Lecture notes: a nanobody against a helical site centred on an exposed tryptophan

The most distinctive residue of this site is a tryptophan, a broad, flat, greasy side chain lying open on a helix where a binder can reach it. It belongs to a bacterial TLP18.3/Psb32/MOLO-1 phosphatase superfamily protein, and the sequence shown may be one domain of it. The binder is a nanobody, a single antibody domain that reaches its target mainly through three loops, CDR1, CDR2 and CDR3. Both chains are numbered sequentially as shown. Every structure and every verdict on binding given here was computed by a model, and none was measured.

Target sequence: MEWSVRQGAPAELWQALVREAAARVGEPLDEPRESYLVFVLLRHQRDEQLLARTQALEWLHAQALPGSERSDALRDVGDRCLLIAGLYPGLAERRRVSVDYFIELGRGAYLGVAEAGRSGYATLFERLAGSYRELVRTLRAVRREAAFDLLEPASAARH

Starting nanobody: QVQLVESGGGLVQAGGSLRLSCAASGFTLSDYDSGWYRQAPGKEREFVAAIISIDGDTYYADSVKGRFTISRDNAKNTVYLQMNSLKPEDTAVYYCAVNALRVGDDTSLLMYWGQGTQVTVSS

The tryptophan is target W59. Around it lie A56, L57, L60 and Q63, and nearby are Y101, E104 and L105, so the surface is greasy with polar points scattered through it. In the starting model, binder D33 (CDR1) hydrogen-bonded to target Y101. In CDR2, I52 lay against A56, I54 against V97 and Y101, and Y59 against L57. In CDR3, N99 and M111 covered W59, L101 met L105, and R102 formed a salt bridge with E104. Framework residues Y37, E44, R45, F47 and W113 lined the edge near L60, H61, Q63, A64 and P66.

The first mutant carried D33Y, I54M and N99F, and it was a far poorer predicted binder, so the starting design remained the parent sequence. D33 had hydrogen-bonded to target Y101, I54 had touched V97 and Y101, and N99 had covered W59. The model found no dependable placement for the mutant. Losing the acid's hydrogen bond may have contributed, but the three mutations cannot be separated.

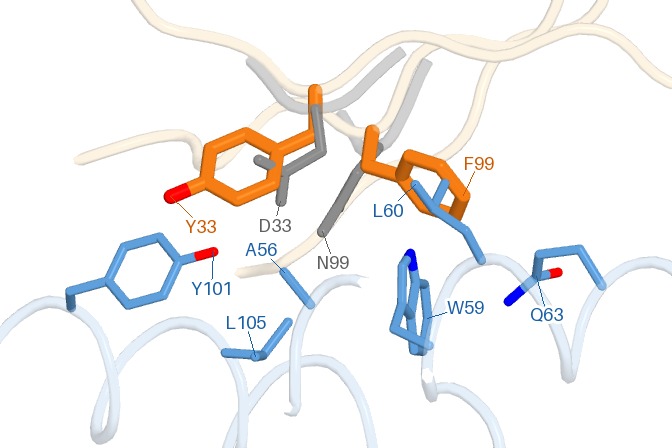
D33Y and N99F laid onto the earlier pose, near target W59, L60 and Y101, with old side chains gray, new ones orange and target residues blue. The close-ups each come from a single predicted structure, whose polar contacts are dashed; the text follows the consensus of the predictions, so the two can differ.

Next came S34L, I52P, L101V and L109I. Predicted affinity fell sharply, and the parent sequence was kept. S34 had only grazed target L60 and L109 had no lasting contact, but I52 had rested on A56 and L101 on L105. Again no trustworthy pose emerged. Shortening L101 to valine probably gave up some greasy reach towards L105, though its share of the loss is unknown.

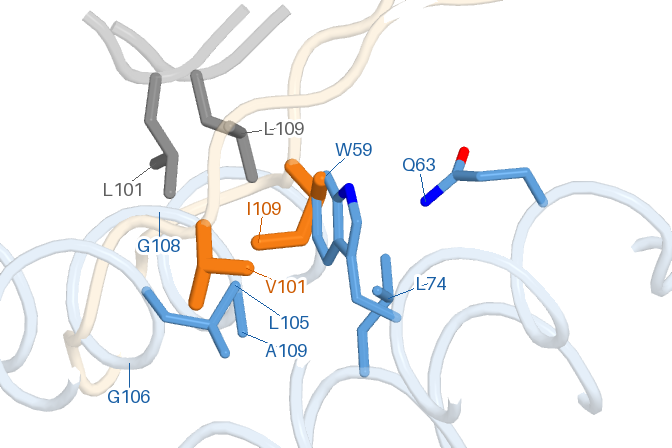
L101V and L109I laid onto the earlier pose, near target W59, L105 and G108.

D106G and L109S, both in CDR3, followed. This mutant came out ahead in the prediction and became the new parent sequence. Neither position held a lasting target contact before or after, and W113 even lost its contact with Q63, so the contacts do not explain the gain. One possibility is that serine suited position 109 better because leucine had no target surface there to bury it.

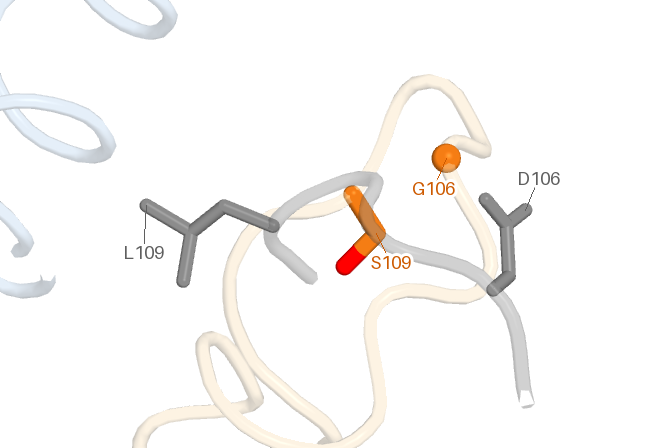
L109S and D106G, with the old binder laid onto the new pose.

The new parent was then given S34A, I54T, Y59L and L101Q. By the model, the mutant was much less likely to bind, and the parent sequence stood. In that parent, Y59 hydrogen-bonded to target T54 and covered L57, while L101 lay against L105 and G108 and I54 against V97 and Y101. The mutant had no reliable pose. Leucine at 59 cannot make the hydrogen bond that tyrosine made, a likely cost among several.

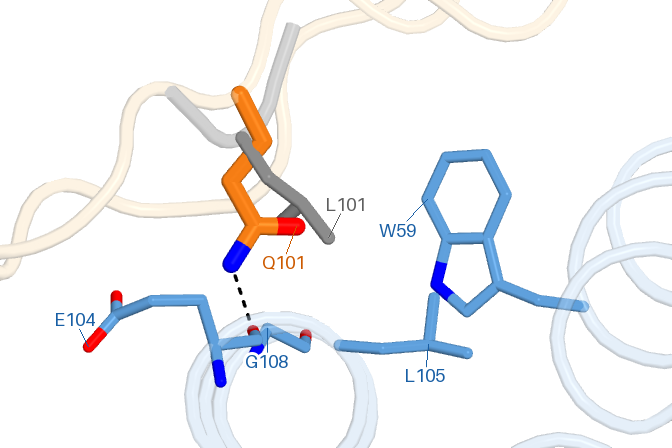
L101Q near target W59, E104, L105 and G108.

D105G and M111I made up the following mutant, which fell far behind in the prediction and was set aside. D105 touched nothing lasting in either version. M111 had covered target W59, L60 and Q63, whereas I111 kept only Q63, and W113 regained its contact with Q63. The smaller side chain may have covered the tryptophan less well in this setting, but D105G was changed alongside it.

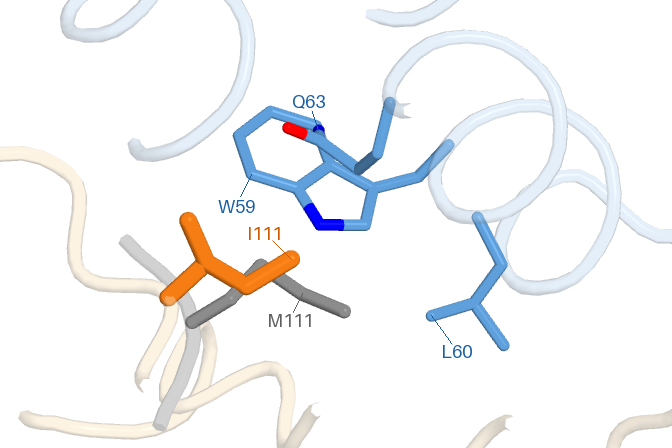
M111I near target W59, L60 and Q63.

The mutations D33K, S108F, S109Y and L110I were tried together. The result was a far poorer predicted binder, and the parent sequence was unchanged. D33 lost its hydrogen bond to target Y101 and L110 its contact with W59, while 108 and 109 had held no lasting contacts. No settled pose was found. Lysine reverses the charge of the aspartate, which plausibly hurt, although it was one change of four.

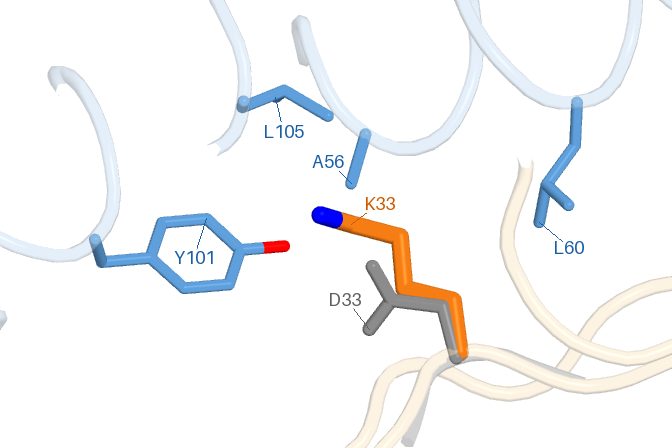
D33K laid onto the earlier pose, near target A56, L60, Y101 and L105.

S34M, L110K and M111I were combined next. Predicted affinity rose, and this mutant became the parent sequence. M34, like S34, merely grazed target L60. L110 had rested on W59, but K110 made no lasting contact. I111 touched W59 and Q63, giving up L60, and W113 again met Q63. So M111I could be tolerated in this company. The contacts alone do not account for the gain, and no single mutation can claim it.

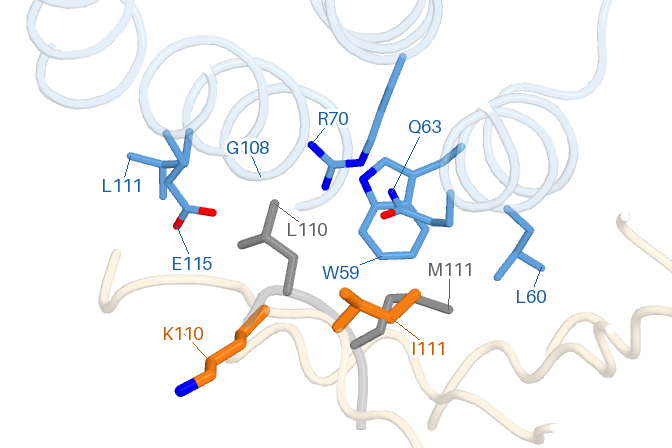
M111I and L110K near target W59, L60, Q63 and E115.

Four loop mutations followed: I54Y, L101F, D105G and S108P. The mutant was a better predicted binder and was carried forward. Y54 kept the contacts with target V97 and Y101. F101 exchanged L105 for Y101 while holding E104, P108 now lay against R107 and L111, and V103 gained D100. Position 105 still touched nothing lasting. Larger aromatic side chains at 54 and 101 plausibly suited the tyrosine at Y101, though the four changes came as a set.

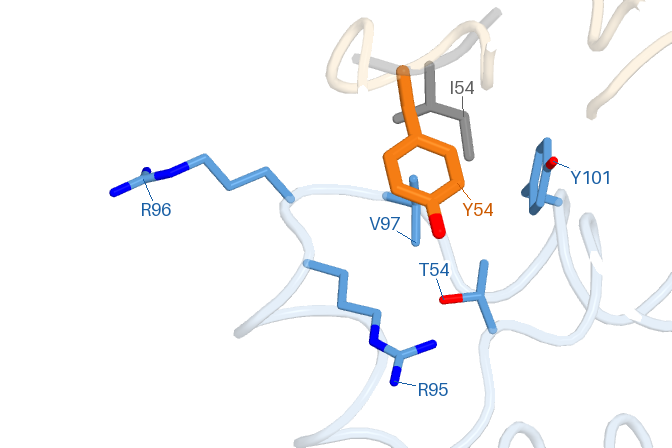
I54Y near target T54, R95, V97 and Y101.

A100I, R102G and V103R then altered one stretch of CDR3. The mutant came out behind in the prediction, so the parent sequence held. The original salt bridge from R102 to target E104 had already weakened to a marginal touch in this parent, and G102 kept a similar touch. V103 had lain against D100 and Y101, but R103 held neither. S109 also lost its hydrogen bonds to W59 and E104 and its contact with L105. The loss of these contacts probably mattered.

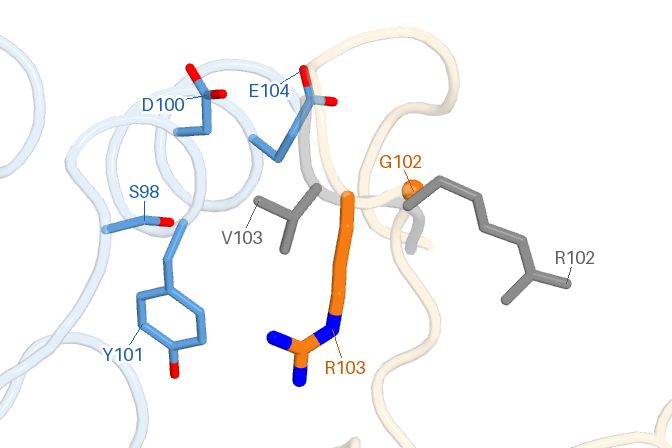
V103R and R102G near target S98, D100, Y101 and E104.

With A50L, Y59F and G105P, the mutant was much less likely to bind, by the model, and was not kept. A50 had only grazed target L57 and L60, and G105 had no lasting contact, but Y59 had hydrogen-bonded to T54 and covered L57. No believable pose came back. Phenylalanine keeps the ring but lacks the hydroxyl needed for that hydrogen bond, which may explain part of the loss.

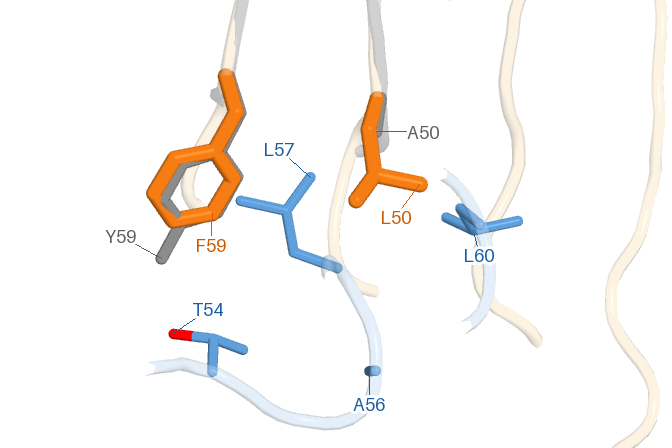
Y59F and A50L laid onto the earlier pose, near target T54, A56, L57 and L60.

Y54F, V103Y and G104E made a poorer predicted binder, and the parent sequence stayed in place. F54 still lay against target V97 and Y101. Y103 kept Y101 but lost D100, E104 gave up the slight touch that G104 had made on D100 and the target's own E104, and S109 lost its hydrogen bond to W59. Placing a negative charge near those two target acids was probably unhelpful, but it was not tested alone.

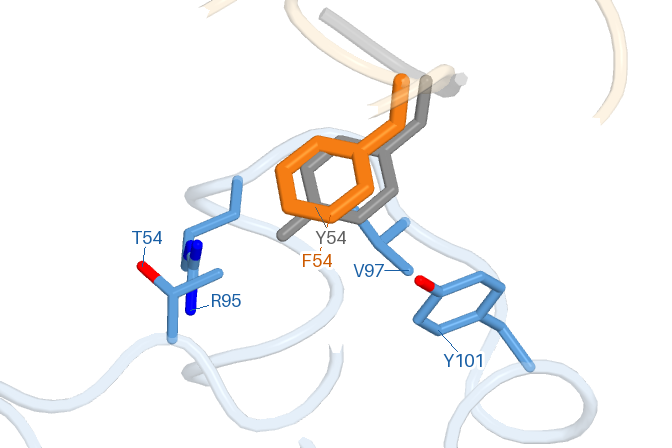
Y54F near target T54, R95, V97 and Y101.

Y54I, V103N, G104D and S109L were next, and predicted affinity dropped steeply, leaving the parent sequence as before. I54 retained V97 and Y101, but N103 lost D100 and Y101, and F101 lost Y101. S109 had hydrogen-bonded to target W59 and to the backbone of L105, paired backbone to backbone with E104, and lain against W59 and L105. L109 met only G108. Leucine's side chain cannot hydrogen-bond, a likely part of the loss.

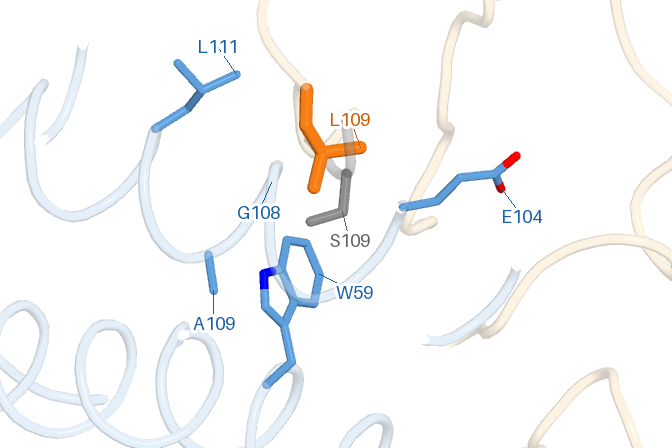
S109L near target W59, E104 and G108, with the old binder laid onto the new pose.

D33F with T107S fell far behind in the prediction and was dropped. F33 lay against target A56, W59, L60 and Y101, yet the hydrogen bond from D33 to Y101 was gone. S109 also lost its hydrogen bond and its packing on W59, while S107 grazed E104 as T107 had. R45 gained a hydrogen bond to the backbone of Q63, and I52 reached L57. The added greasy contact apparently did not repay the lost polar ones.

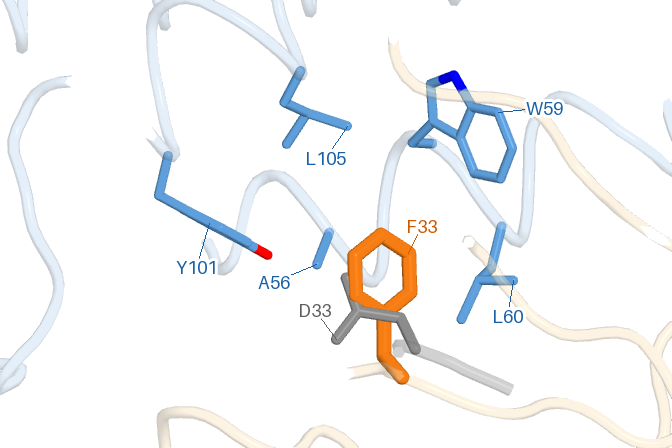
D33F near target A56, W59, L60, Y101 and L105.

A100I and R102G were then made without a change at 103. This mutant was a far poorer predicted binder, and the parent sequence remained. I100 touched nothing lasting and G102 still grazed target E104, but the whole pose shifted. V103 lost D100 and Y101, and the backbone of G106 lost its hydrogen bond to R107. The larger isoleucine may have disturbed the loop, though the contacts cannot separate it from R102G.

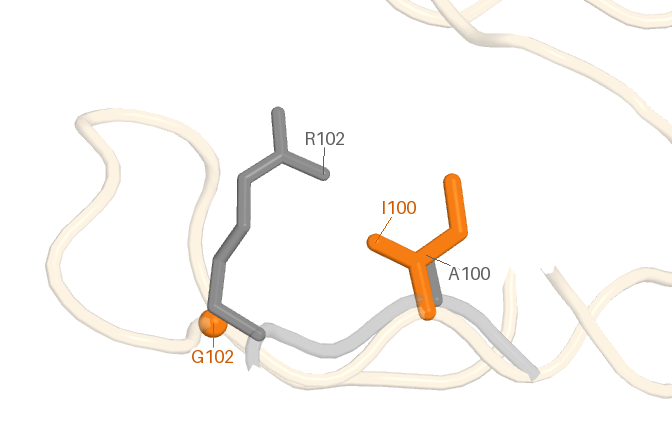
R102G and A100I, with the old binder laid onto the new pose.

M34S, Y54I, G105D and K110L together put back four residues of the starting design. By the model, the mutant was much less likely to bind, and it was rejected. Yet I54 still met target V97 and Y101, position 34 grazed L60, position 110 grazed W59, and 105 touched nothing lasting. The listed contacts do not explain so large a fall.

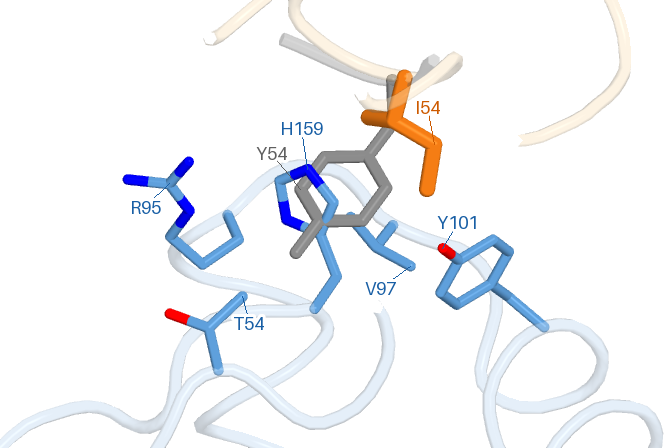
Y54I near target T54, R95, V97 and Y101.

R102K and G104W gave a mutant whose predicted affinity fell greatly, so the parent sequence was retained. Neither new side chain made a lasting contact, and the slight touches of R102 on target E104 and of G104 on D100 and E104 disappeared. V103 lost D100 and Y101, and the backbone of G106 lost R107. Tryptophan is far bulkier than glycine and may have pushed the loop away.

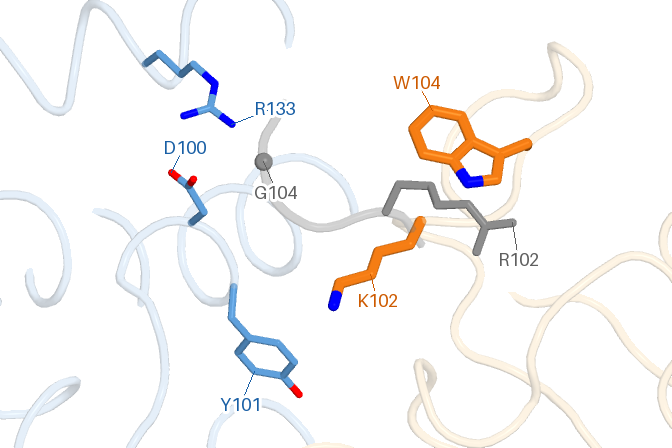
R102K and G104W near target D100, Y101 and R133.

I52E and G105M were paired next. The mutant came out far behind in the prediction and was not adopted. I52 had rested on target A56, while G105 had no lasting contact, and the model gave no dependable pose for the pair. A charged glutamate is a poor match for that greasy spot, which probably contributed.

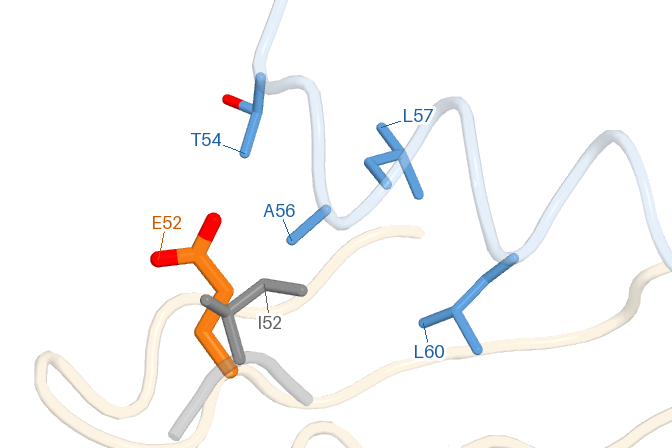
I52E laid onto the earlier pose, near target T54, A56, L57 and L60.

G106S and T107G changed neighbouring CDR3 residues. The mutant was a poorer predicted binder, and the parent sequence was kept. The backbone of G106 had hydrogen-bonded to target E104 and R107. S106 held neither, though the backbone of G107 picked up R107. P108 lost R107 and L111, and E44 lost P66, while R45 gained the backbone of Q63 and S109 gained G108. The lost contacts probably outweighed the new ones.

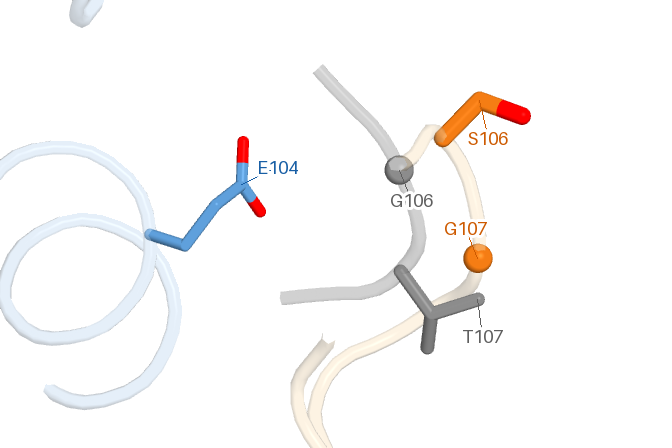
G106S and T107G near target E104.

The best design overall was therefore the mutant that added I54Y, L101F, D105G and S108P to the earlier gains. It was a far better predicted binder than the starting design, and its modelled interface was confident.

Final nanobody: QVQLVESGGGLVQAGGSLRLSCAASGFTLSDYDMGWYRQAPGKEREFVAAIISYDGDTYYADSVKGRFTISRDNAKNTVYLQMNSLKPEDTAVYYCAVNAFRVGGGTPSKIYWGQGTQVTVSS

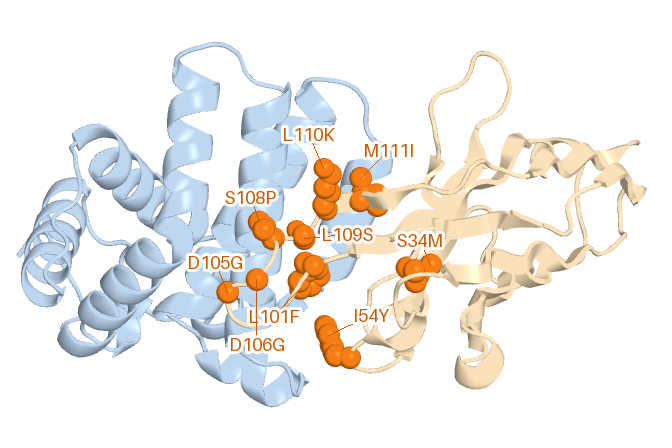
The whole final complex, with the target pale blue, the binder pale orange and the side chains that differ from the start shown as orange spheres.

What does this target want from a binder? The predictions favor an acid at 33, hydrogen-bonded to target Y101: tyrosine, lysine and phenylalanine there all came with large losses, though always alongside other changes. They favor tyrosine at 59, which can both cover L57 and hydrogen-bond to T54. At 52, a greasy isoleucine suits A56 better than proline or glutamate appeared to. At 54, tyrosine belongs to the best design, but isoleucine and phenylalanine kept the same contacts, so its advantage is less certain.

In CDR3, the predictions favor a large greasy side chain at 101, with phenylalanine in the best design, and a small greasy valine at 103 against D100 and Y101. Serine at 109 serves W59 and L105 with polar contacts that leucine did not keep. Glycine at 106 lets the backbone meet E104 and R107, and isoleucine at 111 can cover W59 and Q63, although its effect depended on its partners. Avoid giving up the hydrogen bonds at 33 and 59, placing charge at 52, and crowding or recharging the stretch from 102 to 104. These remain cautious lessons, since every mutant combined several mutations.